# An antibody Fv against a YkgJ family cysteine cluster protein

The binder covers a surface of helices and loops on a YkgJ family cysteine cluster protein from a Spirochaetota bacterium. The patch mixes hydrophobic side chains, exposed backbone and charged groups.

Target sequence: MIYHNGLNFECQKCGNCCSGIPGYVYLTIDEIKNIARYLGIKPDDFIKKYTLKVIINGEPRLSLIETQNFDCIFYSKNKGCEIYPVRPYQCRSFPFWPANLENHEAWIKVSRLCPGVNRGRYYSAEEIREILLKQPDYNMNYFR

Starting design: VH: QVQLQQSDAELVKPGASVKISCKASGYNFTYSLMHWAKQKPEQGLEWIGYIWTSDGETKYNEKFKGKATLTADKSSSTAYMQLNSLTSEDSAVYFCKRFAWVHWGQGTTLTVSS VL: DIQMTQSPASLSVSVGETVTITCRASENIDDYLAWYQQKQGKSPQLLVYAADKLEDGVPSRFSGSGSGTQYSLKINSLQSEDFGSYYCQHNDDGTLTFGGGTRLEIK

Co-folded model of the target and the binder:
């Protein structure tokens, strides 16, 4: 495990993980409710206006939509993430995703994207393992 | 930083129409919900309606149907409210606001006087 | 339509006192409630959202509480800059409903 001695990370608020590159940001129903409440809209309106359904391994998930530039819809250059206090777990747990921690090459790849990787706060192996274990089950069968 | 800049105060005659603007900067205007509210002097706030800037979907308070018309222009990041058939009862400060709890414009004072 | 009853309508208090303002909804509003402060001639400023979440930059002497149909804004150790008007606001399916307001004045 590349994180057996821990890793360092601290968000530099650069926006690179939120802009310019296509990618899914998966959402649980509880996350949708929290974000919707933060914005002062109903969860159903949030789903209708800000999500799309994607099929992963035969199962449905909801993901945030993106702008035409592949930016997150809640990202702006002037403010960064507009929903930062309630951002999805996928965003909160970055860079500690299974794929980024798979091997040393994967970790180097994410460090080229994010200047906060290998800087700032120390995360022990135990902390990183807990972050990985808290990854939500995004498979949601709530469509009617 | 997020800013909602409203058009200047208006002095108009009864029976006229007015169009108040709310120009947004510092956030993604296209994917927003824009509300409008009215406040008469020494009185509380009254919701007029909203517009989803992405697709133009609107909803109005029944009191303002026929009085107010909400539009949005994505290319200029500006929301508009037109008020028709003005009377002295329309004299108030009008606010735009983004989403239910977030940012307010500075307000636009409308005075309807003969 | 949901009715919001805010009380008191006005309050005359001294600096240093603790103030509680209440909002009662005609039905359960599931914490979809905000509190605003408005100075004369200014736009409202958000204090609390989602019933009990303090907006960034708001002093910790402000707090929101409540659930269901009963909500409160509390101001501990009132400061001179806290005088003005206060409003609660509910959002139901995009419809905003405001409380009647509370004018907070120096005694």
């Amino acid at each position: 495990m590349i994180y057996h001695n821990g890793l360092n990370f601290e968000c530099q608020k650069c926006g690179n993980c939120c802009s310019g590159i296509p990618g899914y940001v998966y959402l649980t129903i509880d996350e949708i409710k929290n974000i919707a409440r933060y914005l002062g809209i109903k969860p159903d309106d949030f789903i209708k206006k800000y999500t799309l359904k994607v099929i992963i391994n035969g199962e449905p998930r909801l993901s945030l939509i993106e702008t035409q530039n592949f930016d997150c819809i809640f990202y702006s250059k002037n403010k960064g993430c507009e929903i930062y206090p309630v951002r999805p777990y996928q965003c909160r747990s970055f860079p500690f995703w299974p794929a980024n921690l798979e091997n040393h090459e994967a970790w180097i790849k994410v460090s080229r994207l994010c200047p906060g990787v290998n800087r700032g706060r120390y995360y022990s192996a135990e902390e990183i393992r807990e972050i990985l274990l808290k990854q939500p089950d995004y498979n949601m069968n709530y469509f009617r | 930083q997020v800013q909602l800049q409203q058009s200047d105060a208006e002095l108009v005659k009864p029976g006229a129409s007015v169009k108040i603007s709310c120009k947004a900067s510092g956030y993604n205007f296209t994917y927003s919900l824009m509300h409008w509210a009215k406040q008469k002097p020494e009185q509380g706030l009254e919701w007029i309606g909203y517009i989803w800037t992405s697709d133009g979907e609107t909803k109005y308070n029944e009191k303002f149907k026929g009085k107010a018309t909400l539009t949005a222009d994505k290319s200029s990041s500006t929301a508009y409210m037109q008020l028709n058939s003005l009377t002295s009862e329309d004299s108030a400060v009008y606010f735009c606001k983004r989403f239910a709890w977030v940012h307010w414009g500075q307000g636009t004072t409308l005075t309807v006087s003969s | 339509d949901i009715q919001m009853t805010q009380s008191p309508a006005s309050l005359s208090v001294s600096v240093g006192e603790t103030v509680t303002i209440t909002c009662r909804a005609s039905e359960n509003i599931d914490d979809y409630l905000a509190w605003y402060q408005q100075k004369q001639g200014k736009s409202p400023q958000l204090l609390v959202y989602a019933a009990d979440k303090l907006e960034d930059g708001v002093p910790s002497r402000f707090s929101g509480s409540g659930s269901g149909t009963q909500y409160s804004l509390k101001i501990n150790s009132l400061q001179s800059e806290d005088f003005g008007s206060y409003y609660c606001q509910h959002n139901d399916d995009g419809t905003l409903t405001f409380g009647g307001g509370t004018r907070l004045e120096i005694k």

Numbering runs sequentially along each chain. Binder residues are marked VH or VL, and unmarked residues belong to the target. All structures and binding effects here are computed estimates that only experiments could confirm. Each candidate is built on, and compared with, the best design so far, called the template.

## 1. VL position 32

VL Tyr32 rests against Arg37 and Lys42. Does tryptophan in its place damage predicted binding?

Result: It doesn't; predicted binding improves, and this candidate becomes the template. Tryptophan keeps both contacts and adds Gly40 and Ile41, probably because its larger ring covers more of the loop. The gain comes even though VH Phe99 loses contact with Tyr50 and VH Ala100 loses a backbone hydrogen bond with Leu39.

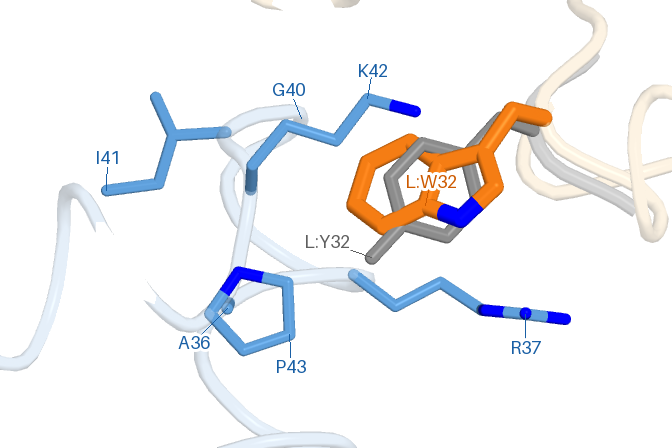
Tryptophan (orange) replaces VL Tyr32 (gray) beside target residues Arg37, Gly40, Ile41 and Lys42 (blue). Here and below, any dashes link polar atoms that lie close in one sampled model; the text counts only contacts that most of the models share.

## 2. VL positions 32, 91 and 92

VL Trp32 lies against Arg37 and Gly40 through Lys42, VL Asn91 hydrogen-bonds with Gly40 and Lys42, and VL Asp92 grazes Lys42. Would tyrosine in place of VL Trp32, with glutamine at both other positions, be a predicted gain or loss?

Result: A large loss, with no reliable modelled complex, so the template stands. Tyrosine served in the starting design, which suggests that the glutamines contribute, perhaps by upsetting the fit around Lys42.

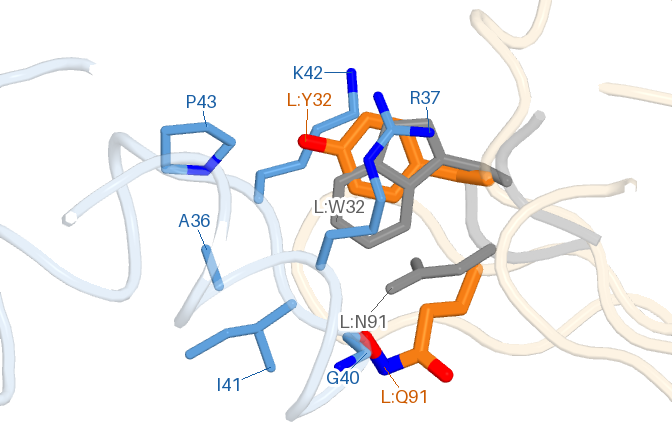
Tyrosine replaces VL Trp32 and glutamine replaces VL Asn91, near Arg37, Gly40 and Lys42.

## 3. VH positions 31 and 99, VL position 91

VH Tyr31 packs against Ile65, Thr67 and Ile73 while its backbone bonds to Tyr50. VH Phe99 touches Leu39 and Ile41, and VL Asn91 bonds with Gly40 and Lys42. Do phenylalanine in place of VH Tyr31, tyrosine in place of VH Phe99 and aspartate in place of VL Asn91 make a better predicted binder?

Result: Yes, they do, and all three enter the template. VH Phe31 keeps the same contacts, so the hydroxyl seems dispensable on that largely hydrophobic patch. VH Tyr99 retains its packing and adds a hydrogen bond to Tyr50. VL Asp91 gives up the bond to Gly40 but keeps its backbone bond to Lys42, whose charge it may complement. VH Ala100 also gains a backbone bond with Gly40. No single substitution can be given the credit.

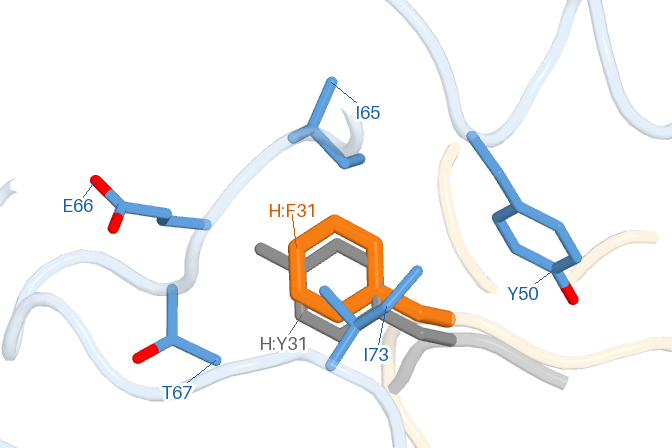
Phenylalanine replaces VH Tyr31 beside Tyr50, Ile65, Thr67 and Ile73.

## 4. VH positions 31, 52 and 102

VH Phe31 covers Ile65, Thr67 and Ile73; VH Trp52 spans Ile41, Asp45, Lys49 and Tyr50; and VH Val102 touches Leu39. Suppose they were leucine, alanine and methionine, respectively. Would the model show a poorer binder?

Result: Yes, a much poorer one, with no dependable placement on the target. The template is unchanged. Removing two aromatic rings probably strips away too much packing, though the three effects cannot be separated.

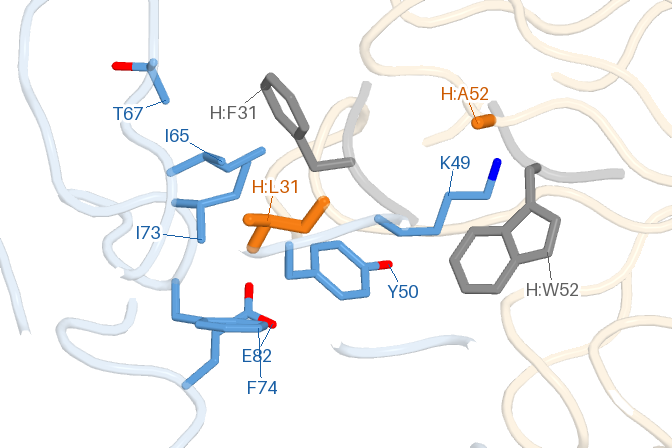
Leucine replaces VH Phe31 and alanine replaces VH Trp52, near Lys49, Tyr50, Ile65 and Ile73.

## 5. VH positions 31 and 98, VL position 32

VH Arg98 forms a salt bridge with Glu82, VH Phe31 sits on the Ile65 patch, and VL Trp32 covers the Gly40 loop. Does tyrosine in place of all three damage predicted binding?

Result: It does; predicted binding suffers badly, no convincing complex emerges, and the template stays. Two of these tyrosines were present in the starting design, so suspicion falls on VH position 98, where tyrosine cannot supply a positive charge for Glu82. That substitution is not tested alone.

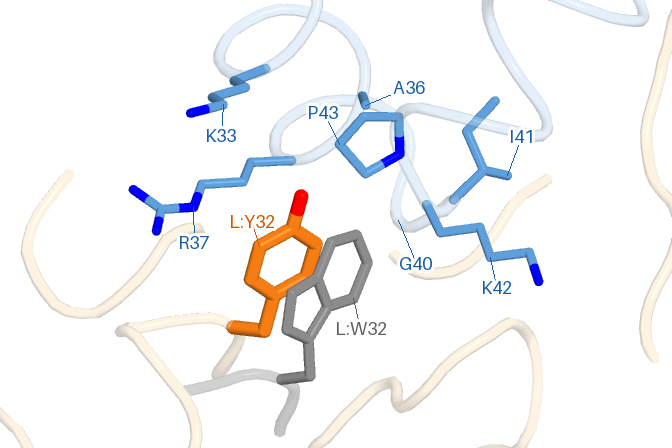
Tyrosine replaces VL Trp32 near Arg37, Gly40, Ile41 and Lys42.

## 6. VH positions 28, 31 and 99

VH Asn28 brushes Thr67 and Ile73, beside the patch covered by VH Phe31. VH Tyr99 packs against Leu39 and Ile41 and bonds to Tyr50. Would serine in place of VH Asn28, asparagine in place of VH Phe31 and tryptophan in place of VH Tyr99 be a predicted gain or loss?

Result: A large loss, leaving the binder's position uncertain and the template intact. Asparagine is likely a poor partner for two isoleucines, while tryptophan lacks tyrosine's hydroxyl and may be too bulky here.

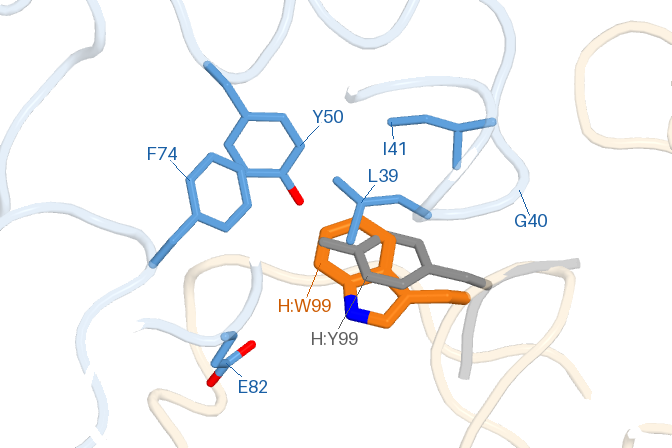
Tryptophan replaces VH Tyr99 among Leu39, Ile41 and Tyr50.

## 7. VH position 52

VH Trp52 lies across Ile41, Asp45, Lys49 and Tyr50. Does histidine in its place make a better predicted binder?

Result: No, a far worse one, without a trustworthy complex, so the template keeps tryptophan. This lone substitution suggests that the site needs a broad hydrophobic face, which histidine's smaller, more polar ring cannot provide. That also fits the outcome with alanine in candidate 4.

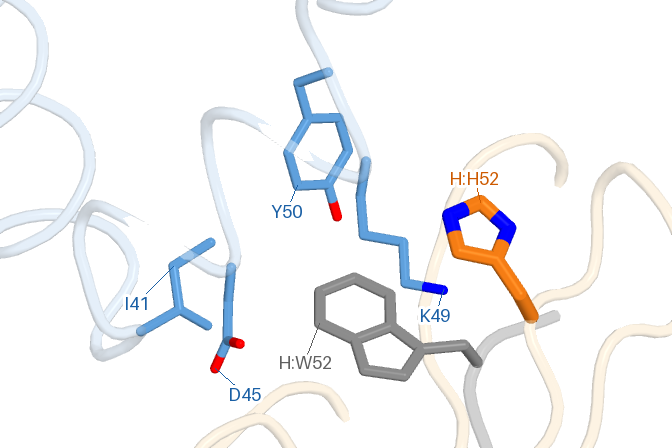
Histidine replaces VH Trp52 beside Ile41, Asp45, Lys49 and Tyr50.

## 8. VH position 54

VH Ser54 makes only glancing contact with Lys49. Suppose glutamate took its place. Would predicted binding be poorer?

Result: Yes, far poorer. The model finds no reliable arrangement, and serine stays. The contacts do not explain this, since an acid might be expected to suit lysine. Possibly the loop cannot accommodate another negative charge beside VH Asp55 and VH Glu57.

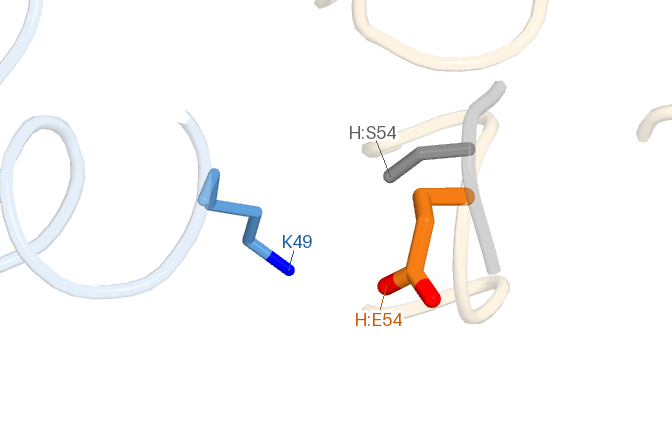
Glutamate replaces VH Ser54 near Lys49.

## 9. VH position 102, VL positions 55 and 95

VH Val102 touches Leu39, whereas VL Glu55 and VL Thr95 have no persistent contact with the target. Do glycine in place of VH Val102, lysine in place of VL Glu55 and serine in place of VL Thr95 damage predicted binding?

Result: They don't; predicted binding improves, and all three join the template. None of the new residues touches the target consistently, although VL Asp91 now packs against Lys42. The contacts offer little explanation, and the benefit may come indirectly from how the loops settle.

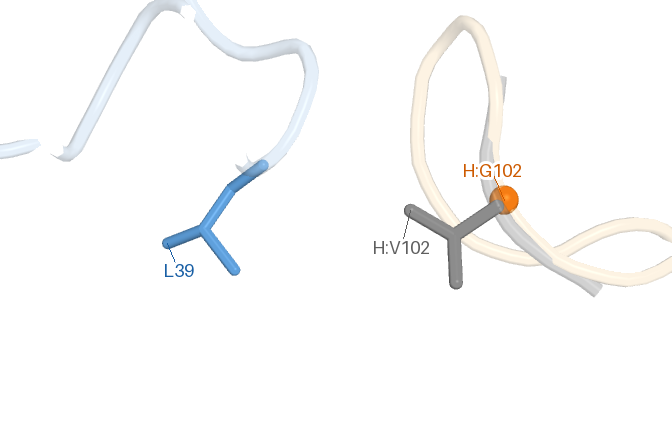
Glycine replaces VH Val102 near Leu39.

## 10. VH positions 28 and 98, VL position 93

VH Asn28 skims Thr67 and Ile73, VH Arg98 pairs with Glu82, and VL Asp93 sits near the similarly charged Asp45. Would arginine, glycine and threonine in their respective places be a predicted gain or loss?

Result: A large loss, and the template is retained. The binder shifts: VH Arg28 bonds to Tyr38 and packs against it and Leu39, VL Thr93 meets Lys48, and VH Gly98 makes no lasting contact. VH Phe31 trades Ile65 for Leu39, Tyr50 and Phe74, VH Tyr99 leaves Leu39, and VH Glu57 loses a salt bridge with Lys48. As in candidate 5, losing the Glu82 pairing may matter, and the new contacts apparently do not compensate.

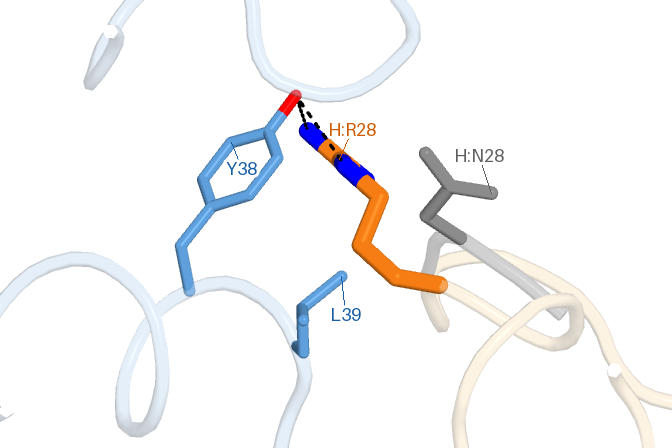
Arginine replaces VH Asn28 near Tyr38 and Leu39, with the old binder laid onto the new pose.

## 11. VH position 99, VL positions 30 and 93

VH Tyr99 packs along Leu39 through Ile41 and bonds to Tyr50. VL Asp30 holds Arg37 through a salt bridge and a backbone hydrogen bond, and VL Asp93 lies near Asp45. Do leucine in place of VH Tyr99, methionine in place of VL Asp30 and proline in place of VL Asp93 make a better predicted binder?

Result: No, a far worse one, with no credible complex, so none is kept. Leucine cannot make the bond to Tyr50, methionine cannot form a salt bridge, and proline may distort its loop. Any of these could contribute.

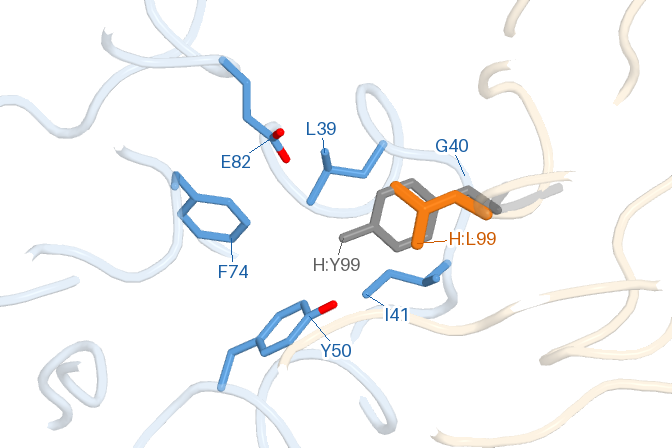
Leucine replaces VH Tyr99 near Leu39, Ile41 and Tyr50, with the variant laid onto the earlier design's pose.

## 12. VH position 55

VH Asp55 forms a salt bridge with Lys49. Suppose asparagine stood in its place. Would the modelled binder be poorer?

Result: Yes, a poorer one, and aspartate stays. Asparagine only grazes Lys49. VH Glu57 also loses its salt bridge with Lys48, and VL Asp30 loses both links to Arg37. Because the two side chains are similar in size, charge is probably what counts.

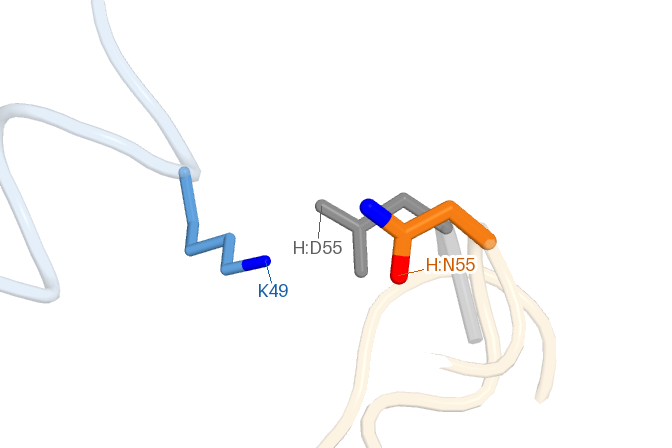
Asparagine replaces VH Asp55 beside Lys49.

## 13. VL position 93

VL Asp93 lies close to Asp45, where the like charges could repel. Does arginine in its place damage predicted binding?

Result: It doesn't; predicted binding is about the same, and the template remains as it is. Arginine brushes Lys42 and forms no salt bridge with Asp45, so the original repulsion may cost little.

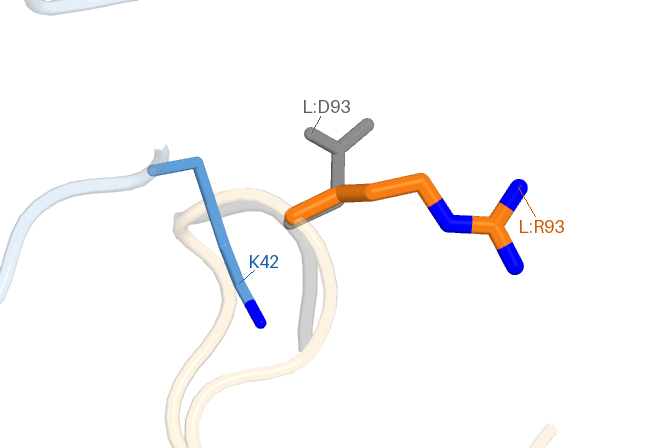
Arginine replaces VL Asp93 near Lys42.

## 14. VH positions 33 and 55, VL position 30

VH Leu33 lightly touches Ile41, VH Asp55 pairs with Lys49, and VL Asp30 pairs with Arg37. Would glutamate in place of VH Leu33, asparagine in place of VH Asp55 and serine in place of VL Asp30 be a predicted gain or loss?

Result: A large loss, with no well-defined complex, so the template holds. The asparagine is already unfavorable alone. Removing a second salt bridge and putting a charge beside Ile41 probably deepen the damage.

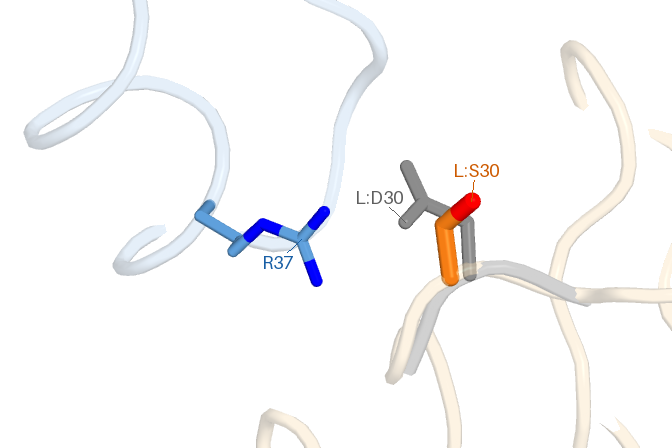
Serine replaces VL Asp30 near Arg37, with the variant laid onto the earlier design's pose.

## What the predictions favor

The best design is candidate 9, which has a confidently modelled interface and is predicted to bind far better than the start. It carries VH Phe31, VH Tyr99, VH Gly102, VL Trp32, VL Lys55, VL Asp91 and VL Ser95.

Final design: VH: QVQLQQSDAELVKPGASVKISCKASGYNFTFSLMHWAKQKPEQGLEWIGYIWTSDGETKYNEKFKGKATLTADKSSSTAYMQLNSLTSEDSAVYFCKRYAWGHWGQGTTLTVSS VL: DIQMTQSPASLSVSVGETVTITCRASENIDDWLAWYQQKQGKSPQLLVYAADKLKDGVPSRFSGSGSGTQYSLKINSLQSEDFGSYYCQHDDDGSLTFGGGTRLEIK

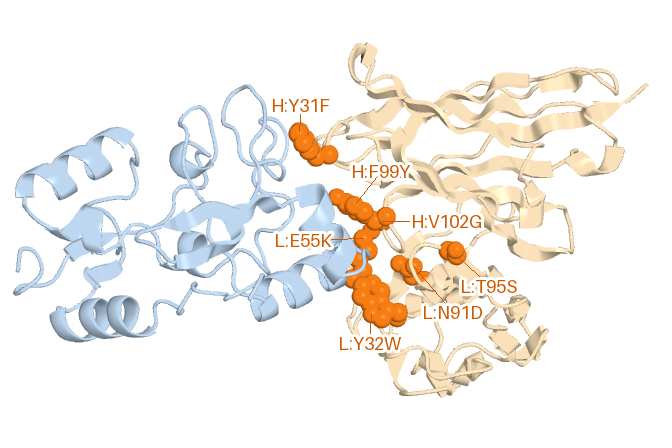
The whole final complex shows the target in pale blue, the binder in pale orange and the side chains that differ from the start as orange spheres.

The predictions favor an aromatic core. VL Trp32 covers Arg37 and the Gly40 loop, VH Trp52 spans Ile41 to Tyr50, VH Phe31 meets Ile65 and Ile73, and VH Tyr99 combines packing with a hydrogen bond to Tyr50. Single substitutions support the two tryptophans most directly. VH Ala100 and VH Trp101, never varied, bond to the target's backbone at Arg37, Tyr38 and Gly40.

Around that core, the models favor complementary charges: VH Asp55 and VH Glu57 for Lys49 and Lys48, VL Asp30 for Arg37, and VH Arg98 for Glu82. Only VH Asp55 is tested alone. VL position 93 accepts aspartate or arginine. The changes to avoid are shrinking the aromatic side chains, removing these salt bridges and placing glutamate at VH position 54.